# Minibinder variants against an N-acetyltransferase

Target N-acetyltransferase: MRAFFLKTDRLGFSTWQTTDINLANSLWGEPAVTKFISANGLFSKEQVHDRLNKEIKSDQQYNVQYWPLFELKTNKHIGCCGLHPYDLDKKTYEIGFHLKSAYWGNGYATEAATAVIRYAFDQLKSKNLFAGHNPKNVASKNLLLKLGFKYSHDEFYEPTGLNHPSYFYK

Starting minibinder: MRIHVRVEINDAGMLEFRVTMGDRTQIVSYPREAIELLPPEQRRKAENGESFELDLTEDEFKDYMRDFGTFPRIMRRLRGEPVSF

This is the structural model for those sequences.
Amino acid sequence: MRAFFLKTDRLGFSTWQTTDINLANSLWGEPAVTKFISANGLFSKEQVHDRLNKEIKSDQQYNVQYWPLFELKTNKHIGCCGLHPYDLDKKTYEIGFHLKSAYWGNGYATEAATAVIRYAFDQLKSKNLFAGHNPKNVASKNLLLKLGFKYSHDEFYEPTGLNHPSYFYK
Amino acid sequence: MRIHVRVEINDAGMLEFRVTMGDRTQIVSYPREAIELLPPEQRRKAENGESFELDLTEDEFKDYMRDFGTFPRIMRRLRGEPVSF
Repeated sequence: MRAFFLKTDRLGFSTWQTTDINLANSLWGEPAVTKFISANGLFSKEQVHDRLNKEIKSDQQYNVQYWPLFELKTNKHIGCCGLHPYDLDKKTYEIGFHLKSAYWGNGYATEAATAVIRYAFDQLKSKNLFAGHNPKNVASKNLLLKLGFKYSHDEFYEPTGLNHPSYFYK
Repeated sequence: MRIHVRVEINDAGMLEFRVTMGDRTQIVSYPREAIELLPPEQRRKAENGESFELDLTEDEFKDYMRDFGTFPRIMRRLRGEPVSF
């Protein structure tokens, strides 16, 4: 039985393990998931493996990662949601969320992100959160605004050739 | 290591910082209202549509960008370090 350190009404948060490569492949190997989070919209098998290792290392070094997310009723993995360091001297974390396309449209990203925001402020004593997205990712924009993130600035990202909107939450 | 910053109101009406260190450049843009975070002389230049340039140490750039909140991410891009979404 998988252990969850954080739960919502429908969702459980666990930690990535090296043995989770099949879960990582099912998530970051799905083109619909990676469309707006990689430079070319795709992750190779090697890139998925590297991404899993980066998340595990982030947890070891900083006690945060984009945590694997499970539906409590079915115990099925549905994606990830969590935190990366942004500026630890200013107690600022970056929030992110990636769901398998089969689980879109159920309010799961909102539910997970809301819990992560509370965890960041209550447990990590965060003072600020950061998020950014590919400008074509309208779903992420709408979710961030609904959560209460406020637009701050654009960052030009050469691999896409686009200005990526960036937001803060206090 | 020296950081060159070009500051202007761009064609979209945004306050744009073009930040160069060595052979790398990062561009960030803020709503025009962010000119209020600039020192008074630079604010007047931006209000008048004038561009200006700064040549800063990393510490000076950190202080300059303090109220914008973007220094660490800009530096990661300028050092060639990956950022993820």

All structures here were predicted, and every outcome rests on a computed assessment of their interfaces, not on measurement.

1. S29H+G69Y came out behind the starting design, the initial template, in the prediction. Both positions kept their backbone hydrogen bonds, H29 to target D154 and Y69 to target Y86, and the new tyrosine lay against target K90 and F168. Binder K62 gained a salt bridge to target D89, while binder V28 shifted from target E155 to H153. The contacts did not reveal which mutation was responsible.

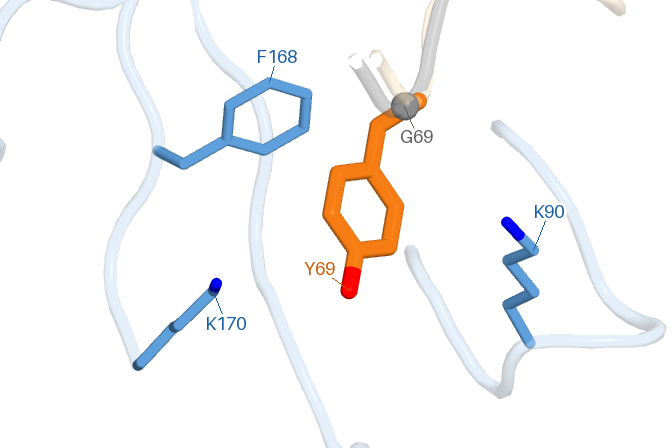
G69Y beside target K90, F168 and K170, with the old side chain in gray, the new one in orange and target residues in blue. Here and below, any dashes link polar atoms that lie close in one sampled model; some don't hold up in repeat predictions, and the text doesn't count them.

2. Y30L had a strongly negative predicted effect. Leucine still rested on target H153, as the tyrosine had, and binder V28 also came into contact with that histidine. A flat aromatic ring may suit the imidazole better than a branched aliphatic group does, though the contacts alone did not explain so large a loss.

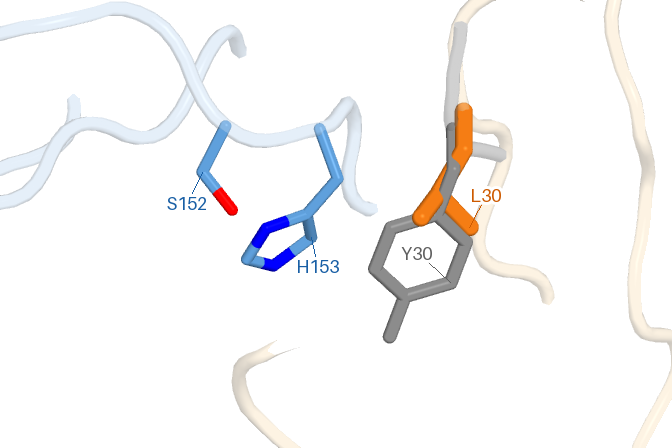
Y30L with target S152 and H153.

3. With R66S+F85M, the predicted effect was negative. Binder position 66 only grazed target K90 with either side chain. M85 retained the phenylalanine's contacts with target Y157 and H164 and reached I37, but the backbone hydrogen bond to target H98 disappeared. A flexible methionine might fit less well among those rings, although the two mutations were not separated.

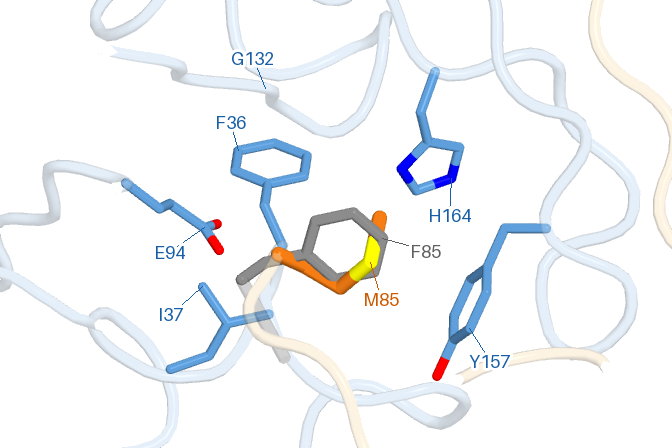
F85M among target I37, G132, Y157 and H164.

4. S29K fell far behind the template in the prediction. The main-chain pairing with target D154 survived, but the lysine formed no salt bridge to that aspartate, and binder V28 again left target E155 for H153. I inferred that a long side chain was poorly accommodated at this point in the binder's third strand.

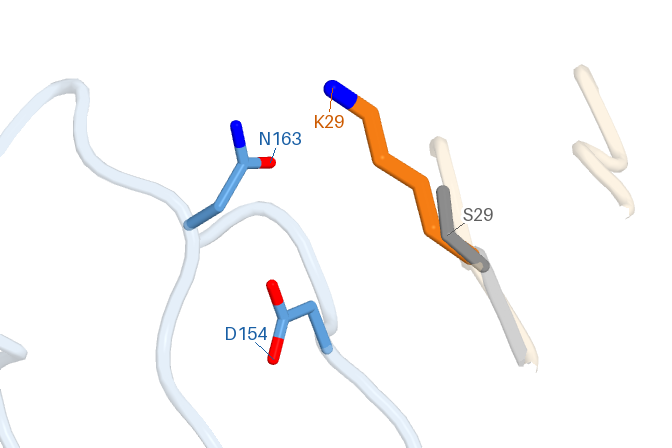
S29K near target D154 and N163.

5. T70V made essentially no difference to the prediction. Valine, close to threonine in shape, sat against target H153 in the same way, so the hydroxyl appeared dispensable. Binder Q26 lost its hydrogen bond to the backbone of target F156 without evident cost. The template stayed unchanged.

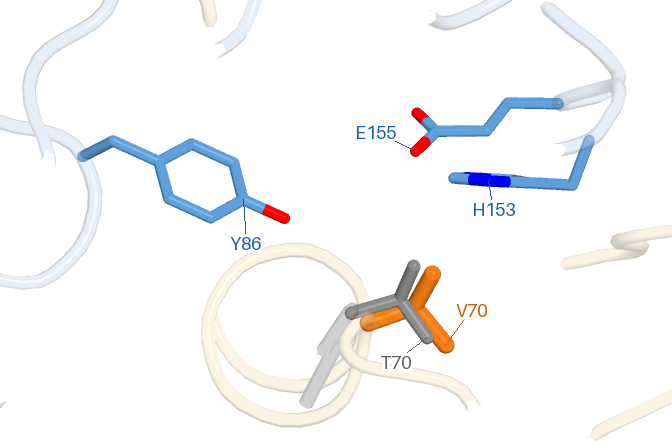
T70V with target Y86, H153 and E155.

6. P82D came out ahead in the prediction and became the template. The proline, in a binder loop, had made no lasting target contact, whereas the aspartate hydrogen-bonded to target Y157. Binder R77 left that tyrosine for a salt bridge with target E155, binder F85 also settled against E155, and the bond from binder Q26 to target F156 was lost. A carboxylate is a good partner for a tyrosine hydroxyl, and the new bond and rearrangement together probably explained the gain.

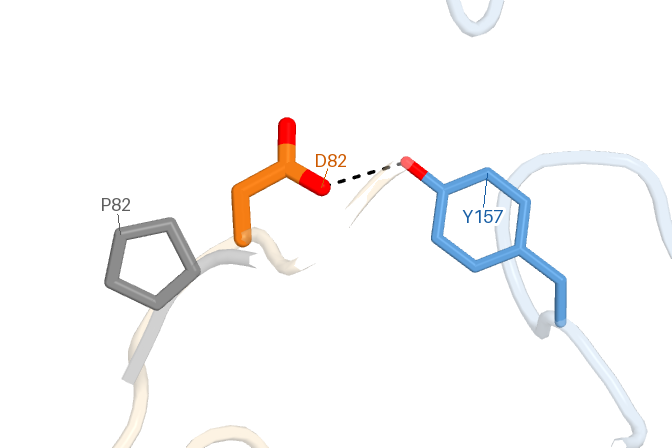
P82D next to target Y157.

7. For S29R+L78V+D82E, the predicted effect was strongly negative. R29 kept the backbone pairing with target D154 and touched N163, while binder position 78 remained clear of the target. The longer E82 gave up target Y157 for a salt bridge with target K54. Binder V28 moved from target E155 to H153, as with the other large residues at 29. Either that bulk or the lost tyrosine bond could have contributed.

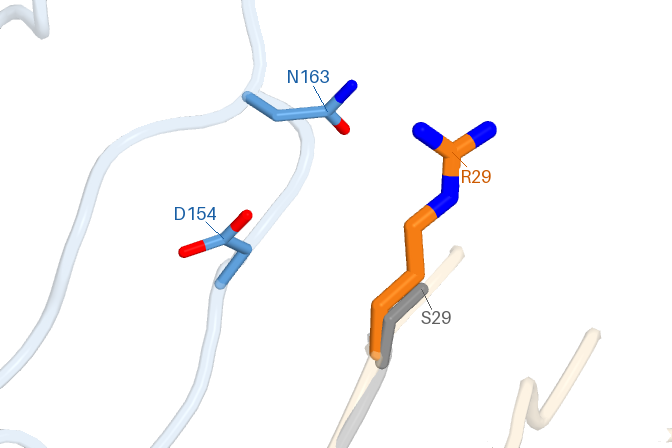
S29R near target D154 and N163.

8. R77E+F85P finished well behind the template in the prediction. Reversing the charge at binder position 77 abolished the salt bridge to target E155. The proline gained a backbone hydrogen bond to target R51 and still touched Y157, but lost the phenylalanine's contacts with G132, E155 and H164. Binder D82 also swapped target Y157 for K54. Much of the anchoring at the binder's tail had changed at once, so neither mutation could be singled out.

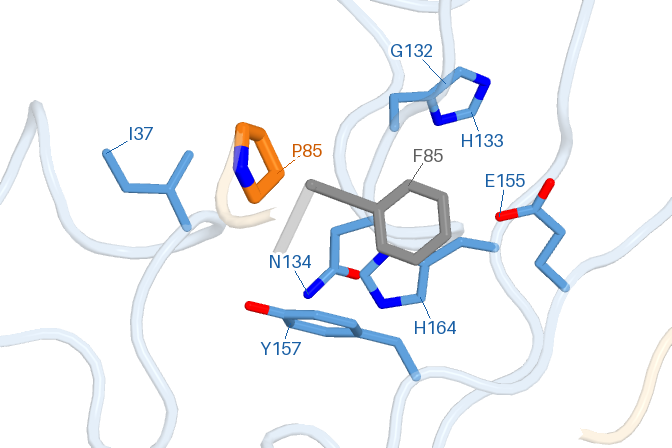
F85P with target G132, E155, Y157 and H164.

9. The predicted effect of I27T was negative. Threonine preserved the main-chain hydrogen bond with target F156. Elsewhere, binder Q26 regained its bond to the F156 backbone and binder F85 lost contact with target E155. These small shifts offered no clear explanation.

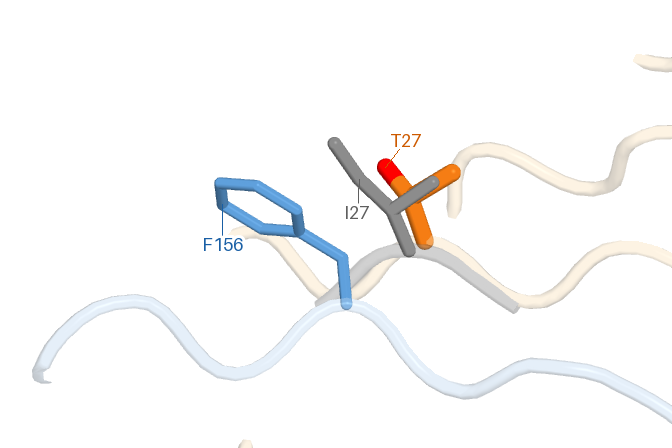
I27T beside target F156.

10. F85Y drew level with the template in the prediction and was not retained. The tyrosine kept target G132, Y157 and H164 as neighbours and exchanged E155 for H133, while binder R77 returned to target Y157. The site seemed to accept either aromatic ring, with no benefit from the hydroxyl.

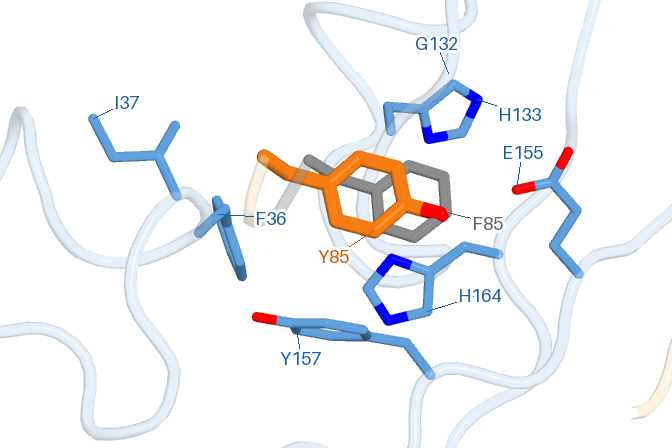
F85Y among target G132, H133, E155, Y157 and H164.

11. R66E+T70V had a positive predicted effect, and both mutations entered the template. Binder R66 had reached target K90 through a backbone hydrogen bond; glutamate formed a salt bridge with it instead, putting an opposite charge where there had been a like one. V70 stayed against target H153. The charge pairing was a plausible explanation, since T70V had been neutral on an earlier template, but R66E was never tested alone.

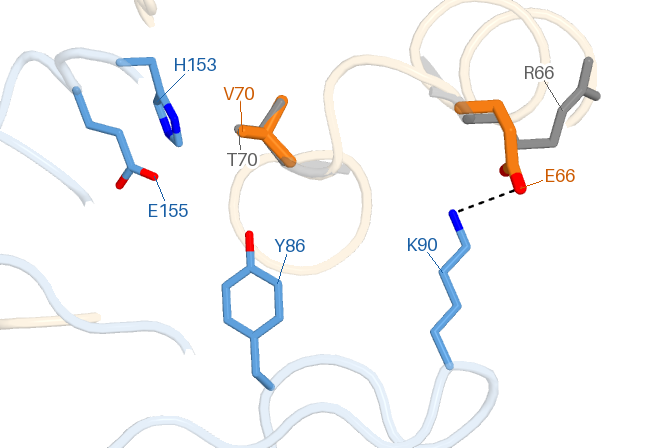
R66E and T70V with target Y86, K90, H153 and E155.

12. I27T, now on the updated template, was neutral in the prediction and was not kept. The main-chain bond to target F156 held, although the isoleucine's packing against that residue was lost. Taken with variant 9, this suggested that threonine offered nothing by itself and that its cost depended on the surrounding sequence.

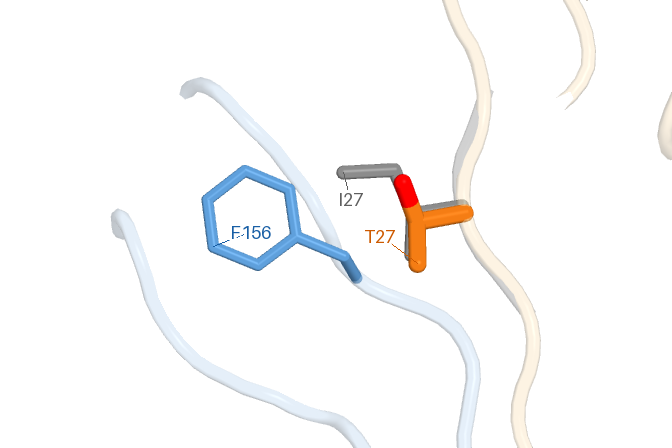
I27T beside target F156.

13. I27T+G69F+P72V came out ahead in the prediction and was carried forward whole. T27 again kept only the backbone bond to target F156, and V72 lay against target D87 as the proline had. F69 preserved the glycine's backbone bond to target Y86 and added packing on K90 and F168. An aromatic ring suits both a lysine's aliphatic stem and another ring, but tyrosine had made the same contacts in variant 1, which fell behind, and no variant isolated position 69.

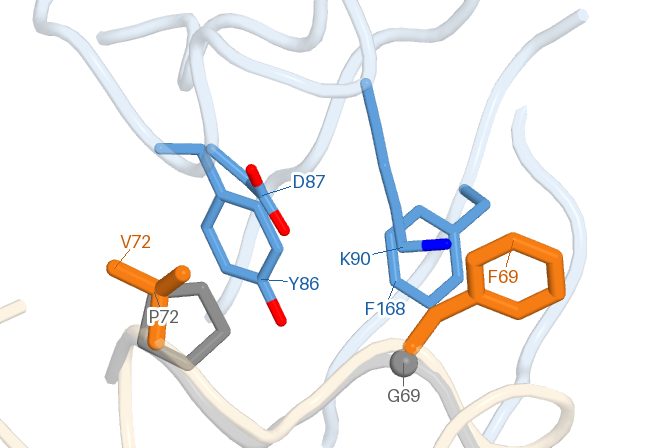
G69F and P72V with target Y86, D87, K90 and F168.

14. Q26N+V72Q left the prediction about where it was, and the template stood. Binder Q26 had only brushed target F156, whereas N26 hydrogen-bonded to target E155. Q72 took over the valine's contact with target D87. Binder R76 gained a bond to the backbone of target Y86 and binder R77 touched target Y157, but binder R73 stopped packing against target E155. The extra polar contacts brought no net advantage.

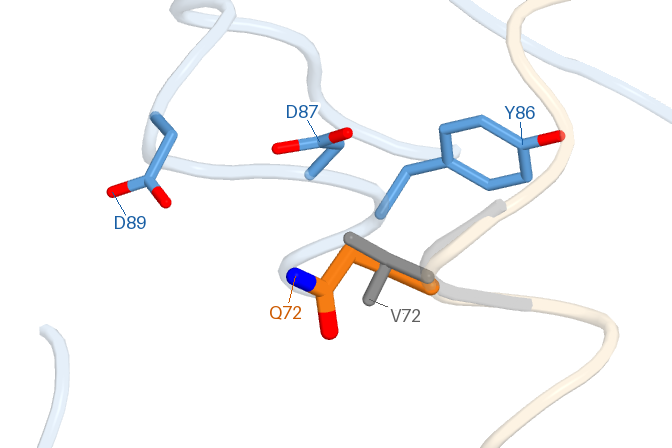
V72Q near target Y86, D87 and D89.

15. Y30H+R73E produced a large negative effect in the prediction. H30 remained on target H153. Binder R73 had lain against target Y86, F130 and E155 while forming salt bridges with E94 and E155. Glutamate kept the packing and hydrogen-bonded to target Y86 and H153, but lost both bridges and put a negative charge near E155. Binder F85 also moved from target G132, E155 and Y157 to W28 and F43. Repulsion seemed a likely factor, though position 30 had already proved sensitive.

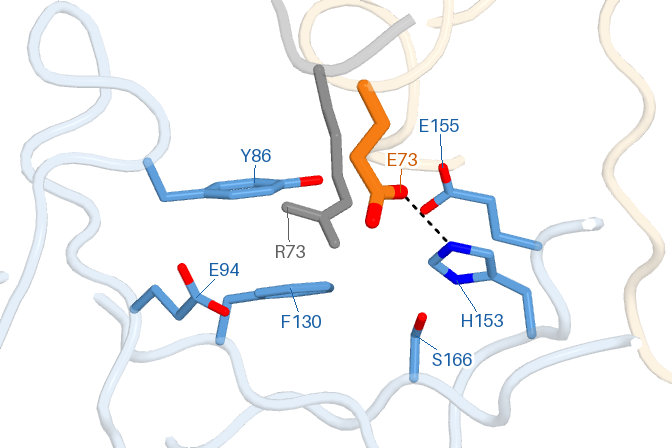
R73E among target Y86, E94, F130, H153 and E155.

16. F69Y+R73H+V83A ended up behind the template in the prediction. Y69 reproduced the phenylalanine's contacts, and A83 lost the valine's faint touch on target Y157. H73 kept the arginine's packing but replaced the two salt bridges with a hydrogen bond to target E155. Binder F85 again withdrew from target G132, E155 and Y157. A short, mostly neutral histidine probably served this acidic site less well, although its effect was not isolated.

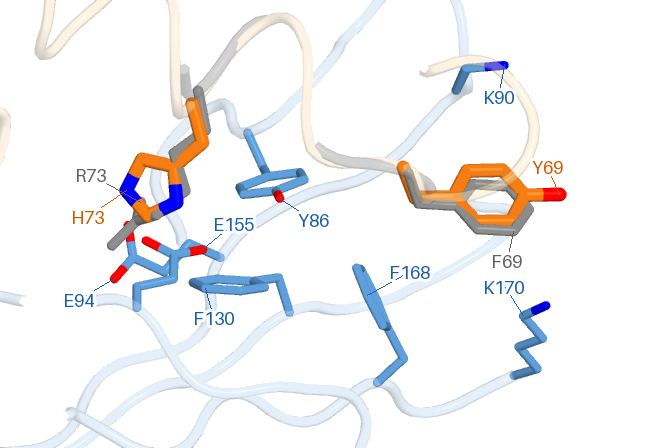
F69Y and R73H with target Y86, K90, E94, F130, E155 and F168.

The best design was variant 13, carrying I27T+R66E+G69F+T70V+P72V+P82D. It came out far ahead of the start in the prediction, with a confidently modelled interface.

Final minibinder: MRIHVRVEINDAGMLEFRVTMGDRTQTVSYPREAIELLPPEQRRKAENGESFELDLTEDEFKDYMEDFFVFVRIMRRLRGEDVSF

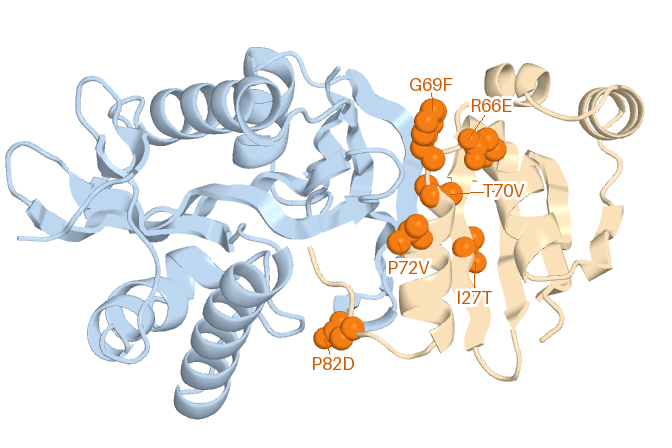
The final complex, with the target in pale blue, the binder in pale orange and side chains that differ from the start as orange spheres.

For this target, the predictions favored a binder strand paired through the backbones of residues 27 and 29 with target F156 and D154. Along it they preferred a small serine at 29 and tyrosine at 30 against target H153, with binder V28 contacting target H153 and E155 and binder P31 resting on target Y151.

They also favored complementary charges: binder R73 bridging target E94 and E155, binder R77 pairing with E155, and glutamate at 66 facing target K90. The binder's tail did best with aspartate at 82 bonded to target Y157, the only improvement traced to a single mutation, and phenylalanine or tyrosine at 85 against target G132, Y157 and H164. Phenylalanine at 69 covered target K90 and F168 in the best design, while binder positions 26, 70 and 72 appeared more tolerant.

The changes to avoid, on these predictions, were lysine at 29 and leucine at 30. On weaker evidence from combined mutations, so were other large residues at 29, acids at 73 or 77, histidine at 73, a longer acid at 82 and loss of the aromatic ring at 85.